The starting design is a 63-residue minibinder with two helices, set against a bacterial DUF2203 family protein, of which the sequence here may be one domain.

Target: MSNVFHINSRRTFSEDDARSLLPVVRRITDQAVRSSSEIQEQLRWVPKEEALYHRLTKQLESIIRTWASKISRLGCGPRGIWLVDFDAGNGWFSWRYGDDDLNFFTSNQISRGVASSAFEELLS

Starting design: MTKEEREELIYQFDHMFRLYKIFHKIQHEQSKGPGSEEEYKRKLKELEKEFSKAMEKALEENQ

This is the structural model for those sequences.
Amino acid sequence: MSNVFHINSRRTFSEDDARSLLPVVRRITDQAVRSSSEIQEQLRWVPKEEALYHRLTKQLESIIRTWASKISRLGCGPRGIWLVDFDAGNGWFSWRYGDDDLNFFTSNQISRGVASSAFEELLS
Amino acid sequence: MTKEEREELIYQFDHMFRLYKIFHKIQHEQSKGPGSEEEYKRKLKELEKEFSKAMEKALEENQ
Repeated sequence: MSNVFHINSRRTFSEDDARSLLPVVRRITDQAVRSSSEIQEQLRWVPKEEALYHRLTKQLESIIRTWASKISRLGCGPRGIWLVDFDAGNGWFSWRYGDDDLNFFTSNQISRGVASSAFEELLS
Repeated sequence: MTKEEREELIYQFDHMFRLYKIFHKIQHEQSKGPGSEEEYKRKLKELEKEFSKAMEKALEENQ
């Protein structure tokens, strides 16, 4: 696995701790979503052959890298676009942009697939 | 569904796919150890299959 895990002493969250941090996670993610959406709208009209297309794609990369870094510095796990996990020891809390609240999973459960869960929100 | 709605749906799937490819690239850059390149390529193939299947399903359900 790509190893956010050189931080093996990463934070474990109670439900209350995760809920208290969630507004910060929302704000960081909202900024990333807004910034990437602005780039998306520009990319819509730029041919793939143009140098501008490459530059805008690099800007998207920077946005995602910054988002993942900020989430990691809070002790959370960036697990996908725009999916954040809060390790609880016996399971984890999960939040994705657009969710109203945290969802809790145990080690016996499989979290939703990355692509299918992202597309469920697009299709709703 | 109108042609414009179909084009918008396809664009939204392509956009999310682009973002997920970038996310996995970043995670791969942070990976070390045997088999990390093979795992990355496997994840990209899985991702492509998932997005293609989801897009096809969405287009079929909205015809």

All structures and binding effects described here are computed, and none is measured.

The binder's first helix supplies most of the interface. Its L19, I22 and I26 cover a helical patch around target L60 and I64, while Y20 and F23 gather around target G80 and I81. Binder E8, K25 and E29 form salt bridges with target R44, E61 and R65, respectively. From the second helix, binder F51 and A54 join F13 and M16 around target F119.

## Trial 1: E8Q, E39D, F51L

Binder E8 pairs with target R44, F51 rests against target A115 and F119, and E39 has no lasting partner. The swaps are computed to be strongly unfavorable, so the starting design remains the running best.

Neutral Q8 loses the salt bridge, L51 keeps only target F119, and D39 stays off the interface. Either the missing charge or the missing aromatic ring could account for the loss.

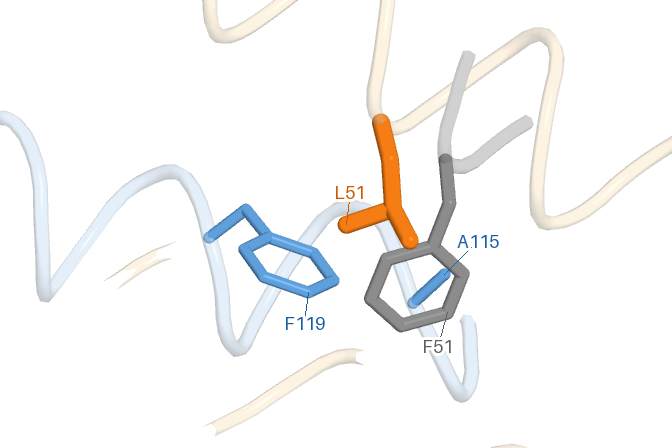
Binder F51L beside target A115 and F119, with the old side chain gray, the new one orange and target residues blue. These views use one predicted model apiece and draw its polar contacts as dashes; some don't hold up in repeat predictions, and the text doesn't count them.

## Trial 2: Q12S, I22R, K25R

Binder I22 sits among target L60, E61 and I64, K25 pairs with target E61 near K58, and Q12 grazes target L122. The result is computed to be highly unfavorable, and the swaps are dropped.

The binder can no longer be placed reliably, so its new contacts are unknown. A plausible cause is R22, which brings a long, charged side chain to a largely hydrophobic patch.

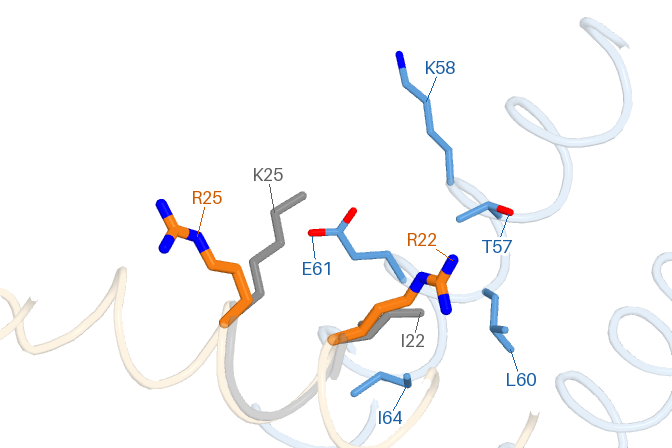
Binder I22R and K25R with target T57, K58, L60, E61 and I64.

## Trial 3: Y11F, M16L, Y20T

Binder Y11 hydrogen-bonds to the backbone of target Q40, and M16 touches target I81 and F119. Binder Y20 is widely connected, with hydrogen bonds to target R96 and the backbone of I81 and V114. Together the swaps are computed to be neutral and are not kept.

F11 lies against target Q40 and R44, L16 retains target F119, and T20 only brushes target I81. The contacts do not explain why losing so much at position 20 costs nothing overall, though another swap may compensate.

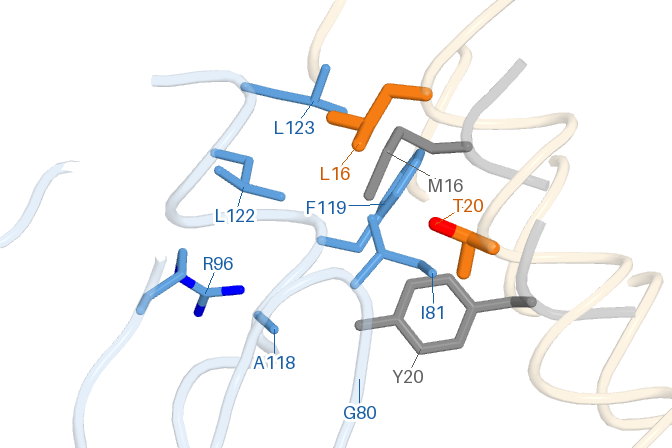
Binder Y20T and M16L with target G80, I81, R96, A118 and F119.

## Trial 4: Y11R, I22V, F51W

Binder Y11 meets target Q40 and R44, I22 meets target L60, E61 and I64, and F51 meets target A115 and F119. This combination is computed to be unfavorable, and the running best stands.

R11 puts a positive charge beside target R44, whose salt bridge to binder E8 disappears. The shorter V22 loses target L60, while W51 touches target F119 and L122. Charge repulsion and thinner packing may both contribute.

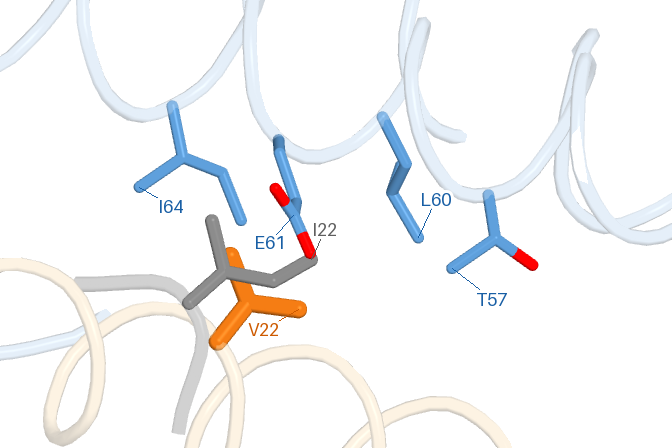
Binder I22V with target T57, L60, E61 and I64.

## Trial 5: F23L, E29T, E50T

The ring of binder F23 lies along target P78 through I81. Binder E29 pairs with target R65, and E50 hydrogen-bonds to the backbone of target A115. Replacing them is computed to be unfavorable, and nothing carries forward.

L23 touches target I64, G80 and I81 but gives up P78 and R79, and neither threonine holds a contact. A new hydrogen bond from binder Q27 to the backbone of target P78 apparently cannot offset the reduced strand coverage and lost polar links.

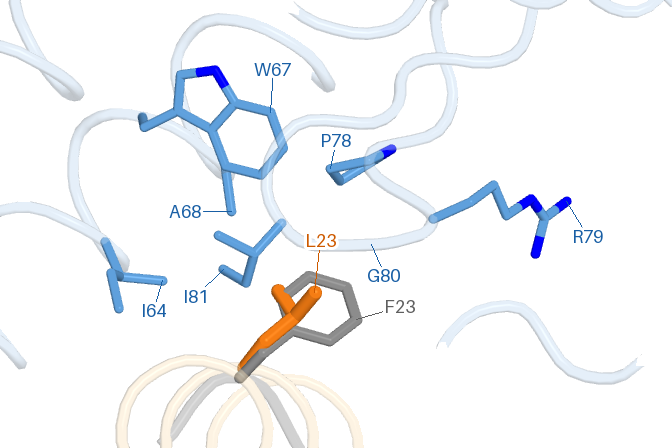
Binder F23L with target I64 and P78 through I81.

## Trial 6: I22V, Q27L, F51A

Binder I22 occupies the patch at target L60 and I64, Q27 skims target P78, and F51 leans on target A115 and F119. The variant is computed to be unfavorable and is set aside.

V22 again falls short of target L60, L27 finds no partner, and A51 retains only target F119. Trimming two hydrophobic side chains probably loosens the fit, although their effects cannot be separated.

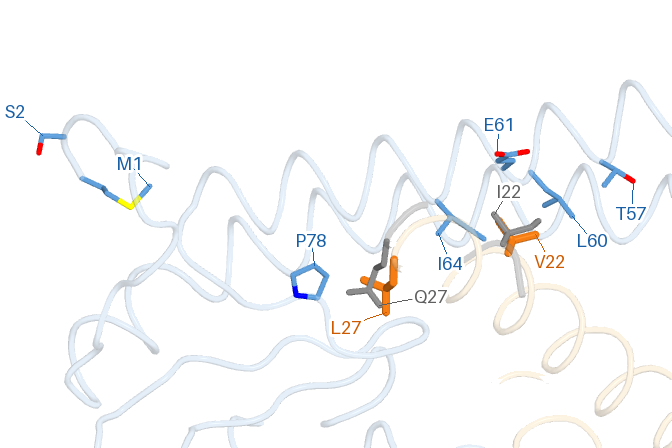
Binder I22V and Q27L with target L60, E61, I64 and P78.

## Trial 7: Q12W, Y20M, A54Y

Binder Q12 lightly touches target L122, Y20 hydrogen-bonds to target I81, R96 and V114, and A54 faces target F119. These swaps are computed to be unfavorable, leaving the starting design in place.

W12 settles against target L122, and Y54 spreads over target S116, F119, E120 and L123, hydrogen-bonding to E120. M20 touches target I81 and F119 without the tyrosine's hydrogen bonds, and binder E50 and F51 lose their packing against target A115. The added bulk may shift the second helix, gaining some contacts at the expense of others.

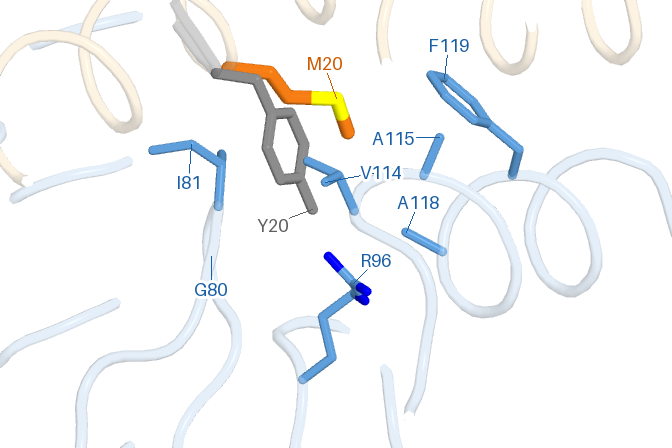
Binder Y20M with target G80, I81, R96, V114 and F119.

## Trial 8: M16L, K21Q, Q27M

Binder M16 lies between target I81 and F119, K21 has no regular contact, and Q27 just reaches target P78. The set is computed to be favorable, and all three swaps enter the running best.

L16 keeps both partners and adds target A118. Q21 stays off the interface, and M27 only grazes target A68 and P78. Branched, less flexible leucine may suit this hydrophobic site, which could also have offset a cost in trial 3, but no variant isolates it.

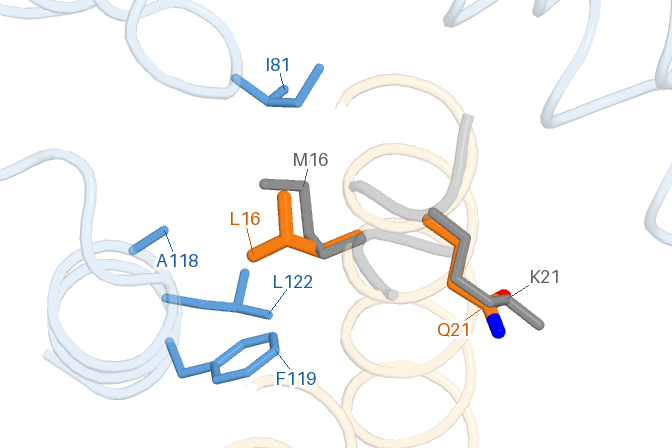
Binder M16L and K21Q with target I81, A118, F119 and L122.

## Trial 9: E8V, Q12H, L19V

In the new running best, binder E8 pairs with target R44, Q12 hydrogen-bonds to target Q40 and touches L122, and L19 contacts target L60, I64 and I81. The swaps are computed to be unfavorable by a wide margin and are discarded.

V8 loses the salt bridge, H12 keeps only target L122, and the smaller V19 retains its partners. Binder L16 also slips off target F119. As in trial 1, a large loss accompanies removal of E8, suggesting that its charge matters.

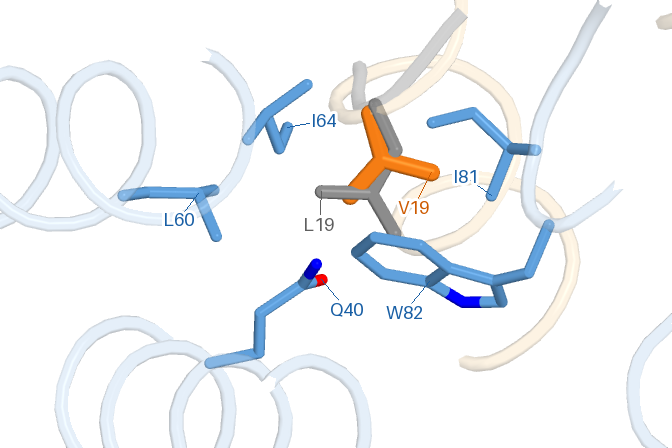
Binder L19V with target Q40, L60, I64, I81 and W82.

## Trial 10: Y20V, E50Q, F51V

Binder Y20 covers target G80, I81 and A118, hydrogen-bonding to the I81 backbone. Binder E50 bonds to the backbone of target A115, and F51 adjoins target F119. The outcome is computed to be strongly unfavorable, and the running best is unchanged.

V20 touches only target I81, Q50 brushes target S116, and V51 stays on target F119. Removing two rings and both backbone bonds probably weakens this side of the interface. Since the set containing Y20T is neutral, position 20 alone may not explain it.

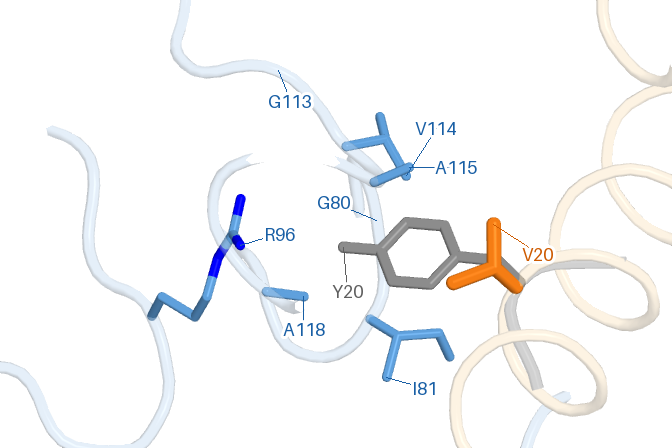
Binder Y20V with target G80, I81, R96, V114 and A118.

## Trial 11: H15M, L19M, K32T

Binder H15 touches target Q40 and L60, L19 touches target L60, I64 and I81, and K32 sits in a loop off the interface. The computed effect is negligible, and the swaps are not adopted.

M15 keeps only target Q40, M19 adds that residue to the leucine's partners, and T32 remains free. Methionine seems able to fill the hydrophobic role at position 19.

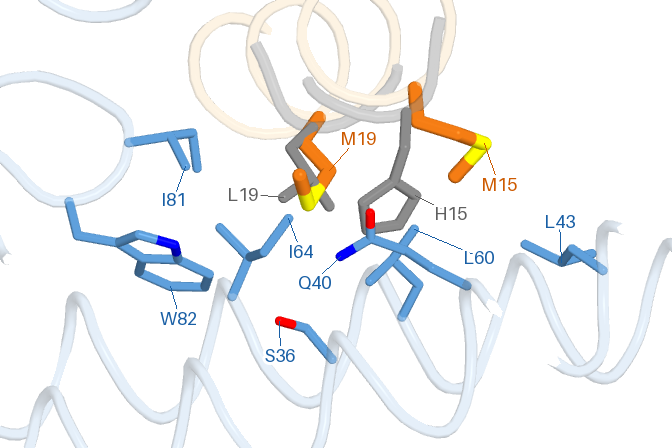
Binder L19M and H15M with target Q40, L60, I64 and I81.

## Trial 12: F13I, R18L, H28Y

Binder F13 spans target F119, L122 and L123, R18 hydrogen-bonds to target Y53, and H28 has no stable partner. This trial is computed to be favorable, and its three swaps join the running best.

I13 keeps only target F119, L18 lightly meets target L43, Y53, T57 and L60, and Y28 stays unengaged. Elsewhere, binder L9 and L16 gain target L122, and binder L47 gains target F119. The smaller I13 may let its neighbors close in, and L18 may spare a charge in mostly nonpolar surroundings, but the credit belongs to the set.

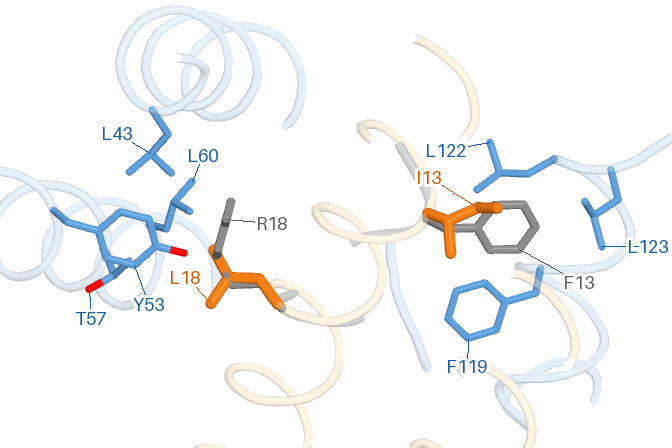
Binder F13I and R18L with target L43, Y53, L60, F119, L122 and L123.

## Trial 13: L19M, G33E, L47A

Binder L19 now contacts target L60 and I81, L47 contacts target F119, and loop residue G33 lies outside the interface. The swaps are computed to make little difference, so the running best holds.

M19 adds target I64, A47 only skims target A115 and F119, and E33 has no partner. Binder F17 comes to rest on target F119, perhaps making up for the shortened side chain at 47.

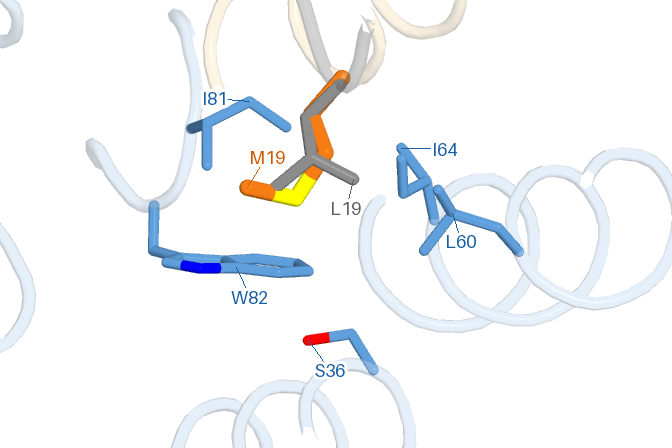
Binder L19M with target S36, L60, I64, I81 and W82.

## Trial 14: F17Y, K32T, S36A

Binder F17 makes glancing contact with target F119, while K32 and S36 have no persistent partners. The variant is computed to be about level with the running best and is not kept.

Y17 touches target F119 just as lightly, and T32 and A36 remain uninvolved. The interface is essentially the same, which likely explains the outcome.

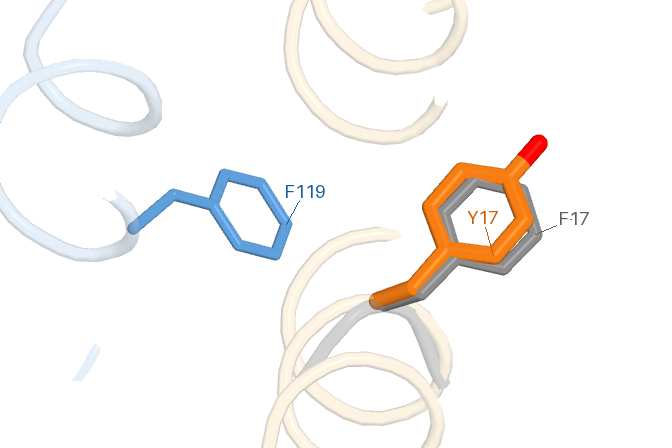
Binder F17Y beside target F119.

## Trial 15: F23T, K25Q, K57E

Binder F23 covers target I64 and P78 through I81, K25 pairs with target E61, and K57 lies against target L123. The change is computed to be severely unfavorable and is rejected.

No dependable arrangement of the complex emerges, so new contacts cannot be read. Threonine is probably too small and polar to replace the ring, and it is less suited to a helix. Removing the charge at 25 and reversing it at 57 may add to the cost.

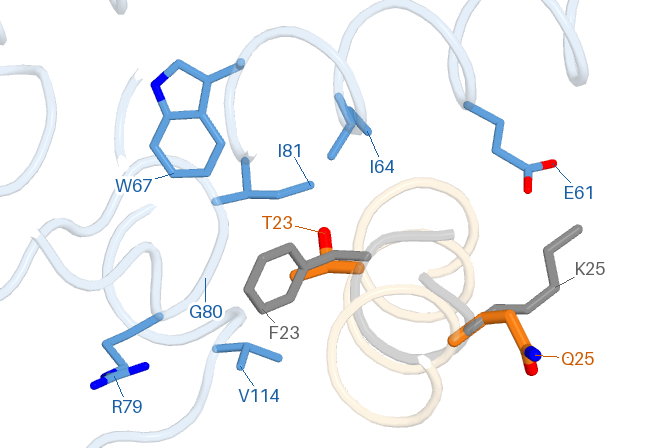
Binder F23T and K25Q with target E61, I64, R79, G80 and I81.

## Trial 16: H15M, F17Y, K49E

Binder H15 rests on target Q40, F17 grazes target F119, and K49 is off the interface. The computed result is essentially unchanged, and none of the swaps carries forward.

M15 extends to target L43 as well as Q40, Y17 sits more firmly on target F119, and E49 stays free. These modest gains may be too peripheral to matter.

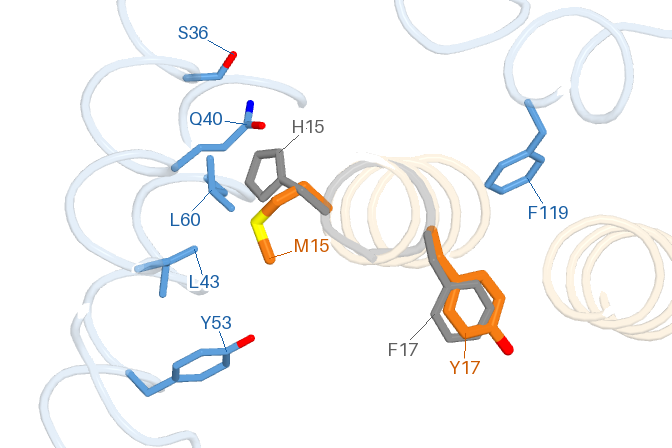
Binder H15M and F17Y with target Q40, L43 and F119.

## Trial 17: Y11H, L19M, K25R

Binder Y11 lies against target Q40 and R44, hydrogen-bonding to the Q40 backbone. Binder L19 touches target L60 and I81, and K25 pairs with target E61. The swaps are computed to be neutral, and the running best stays.

H11 reproduces the tyrosine's contacts, M19 adds target I64 and W82, and R25 preserves the salt bridge. Each seems to conserve the relevant chemistry. The tolerance of K25R here also points toward I22R as the likelier problem in trial 2.

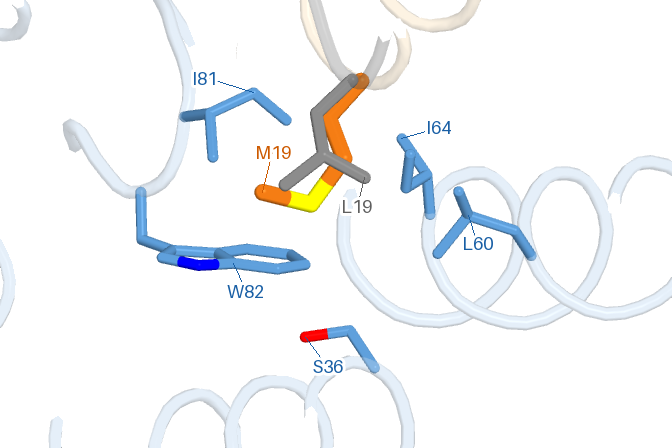
Binder L19M among target L60, I64, I81 and W82.

## The final design

The overall best carries M16L, K21Q and Q27M from trial 8, plus F13I, R18L and H28Y from trial 12. It is computed to be favorable relative to the start, with a confidently predicted interface.

Final design: MTKEEREELIYQIDHLFLLYQIFHKIMYEQSKGPGSEEEYKRKLKELEKEFSKAMEKALEENQ

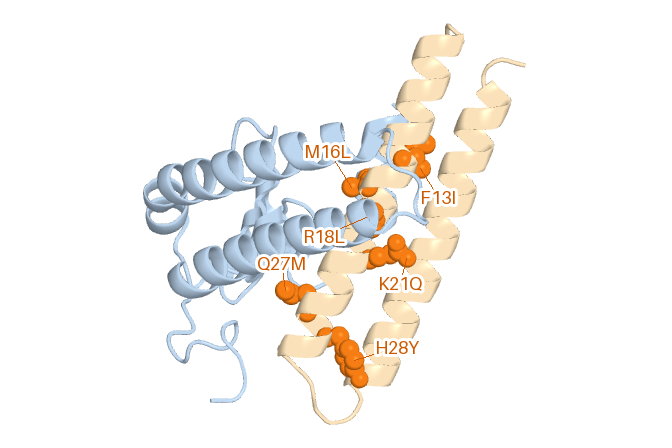
The final complex, with the target pale blue, the binder pale orange and side chains that differ from the start as orange spheres.

## What this target wants

The predictions favor a hydrophobic helix face stretching from target L60 and I64 across I81 to F119 and L122. Because swaps come in groups, preferences at single positions are inferences. On the binder they point to leucine at 16, leucine or methionine at 19, isoleucine at 22 and phenylalanine at 23. Phenylalanine also appears to suit 51, where every replacement belongs to an unfavorable set. Tyrosine is the safer choice at 20, though one set tolerates threonine, and I13 and L18 are favored in combination with Y28.

Around this core, the predictions favor complementary charges: glutamate at binder 8 for target R44, lysine or arginine at 25 for target E61, and possibly glutamate at 29 for target R65. Binder position 11 accepts several aromatic rings, while the swaps tried at 15, 17, 32 and 33 appear to matter little.

The predictions argue against neutralizing binder E8, shrinking the side chains at 19, 22 or 23, and placing arginine at 11 or 22. Extra bulk at the rim brings no predicted gain in binding when established contacts are lost along with it.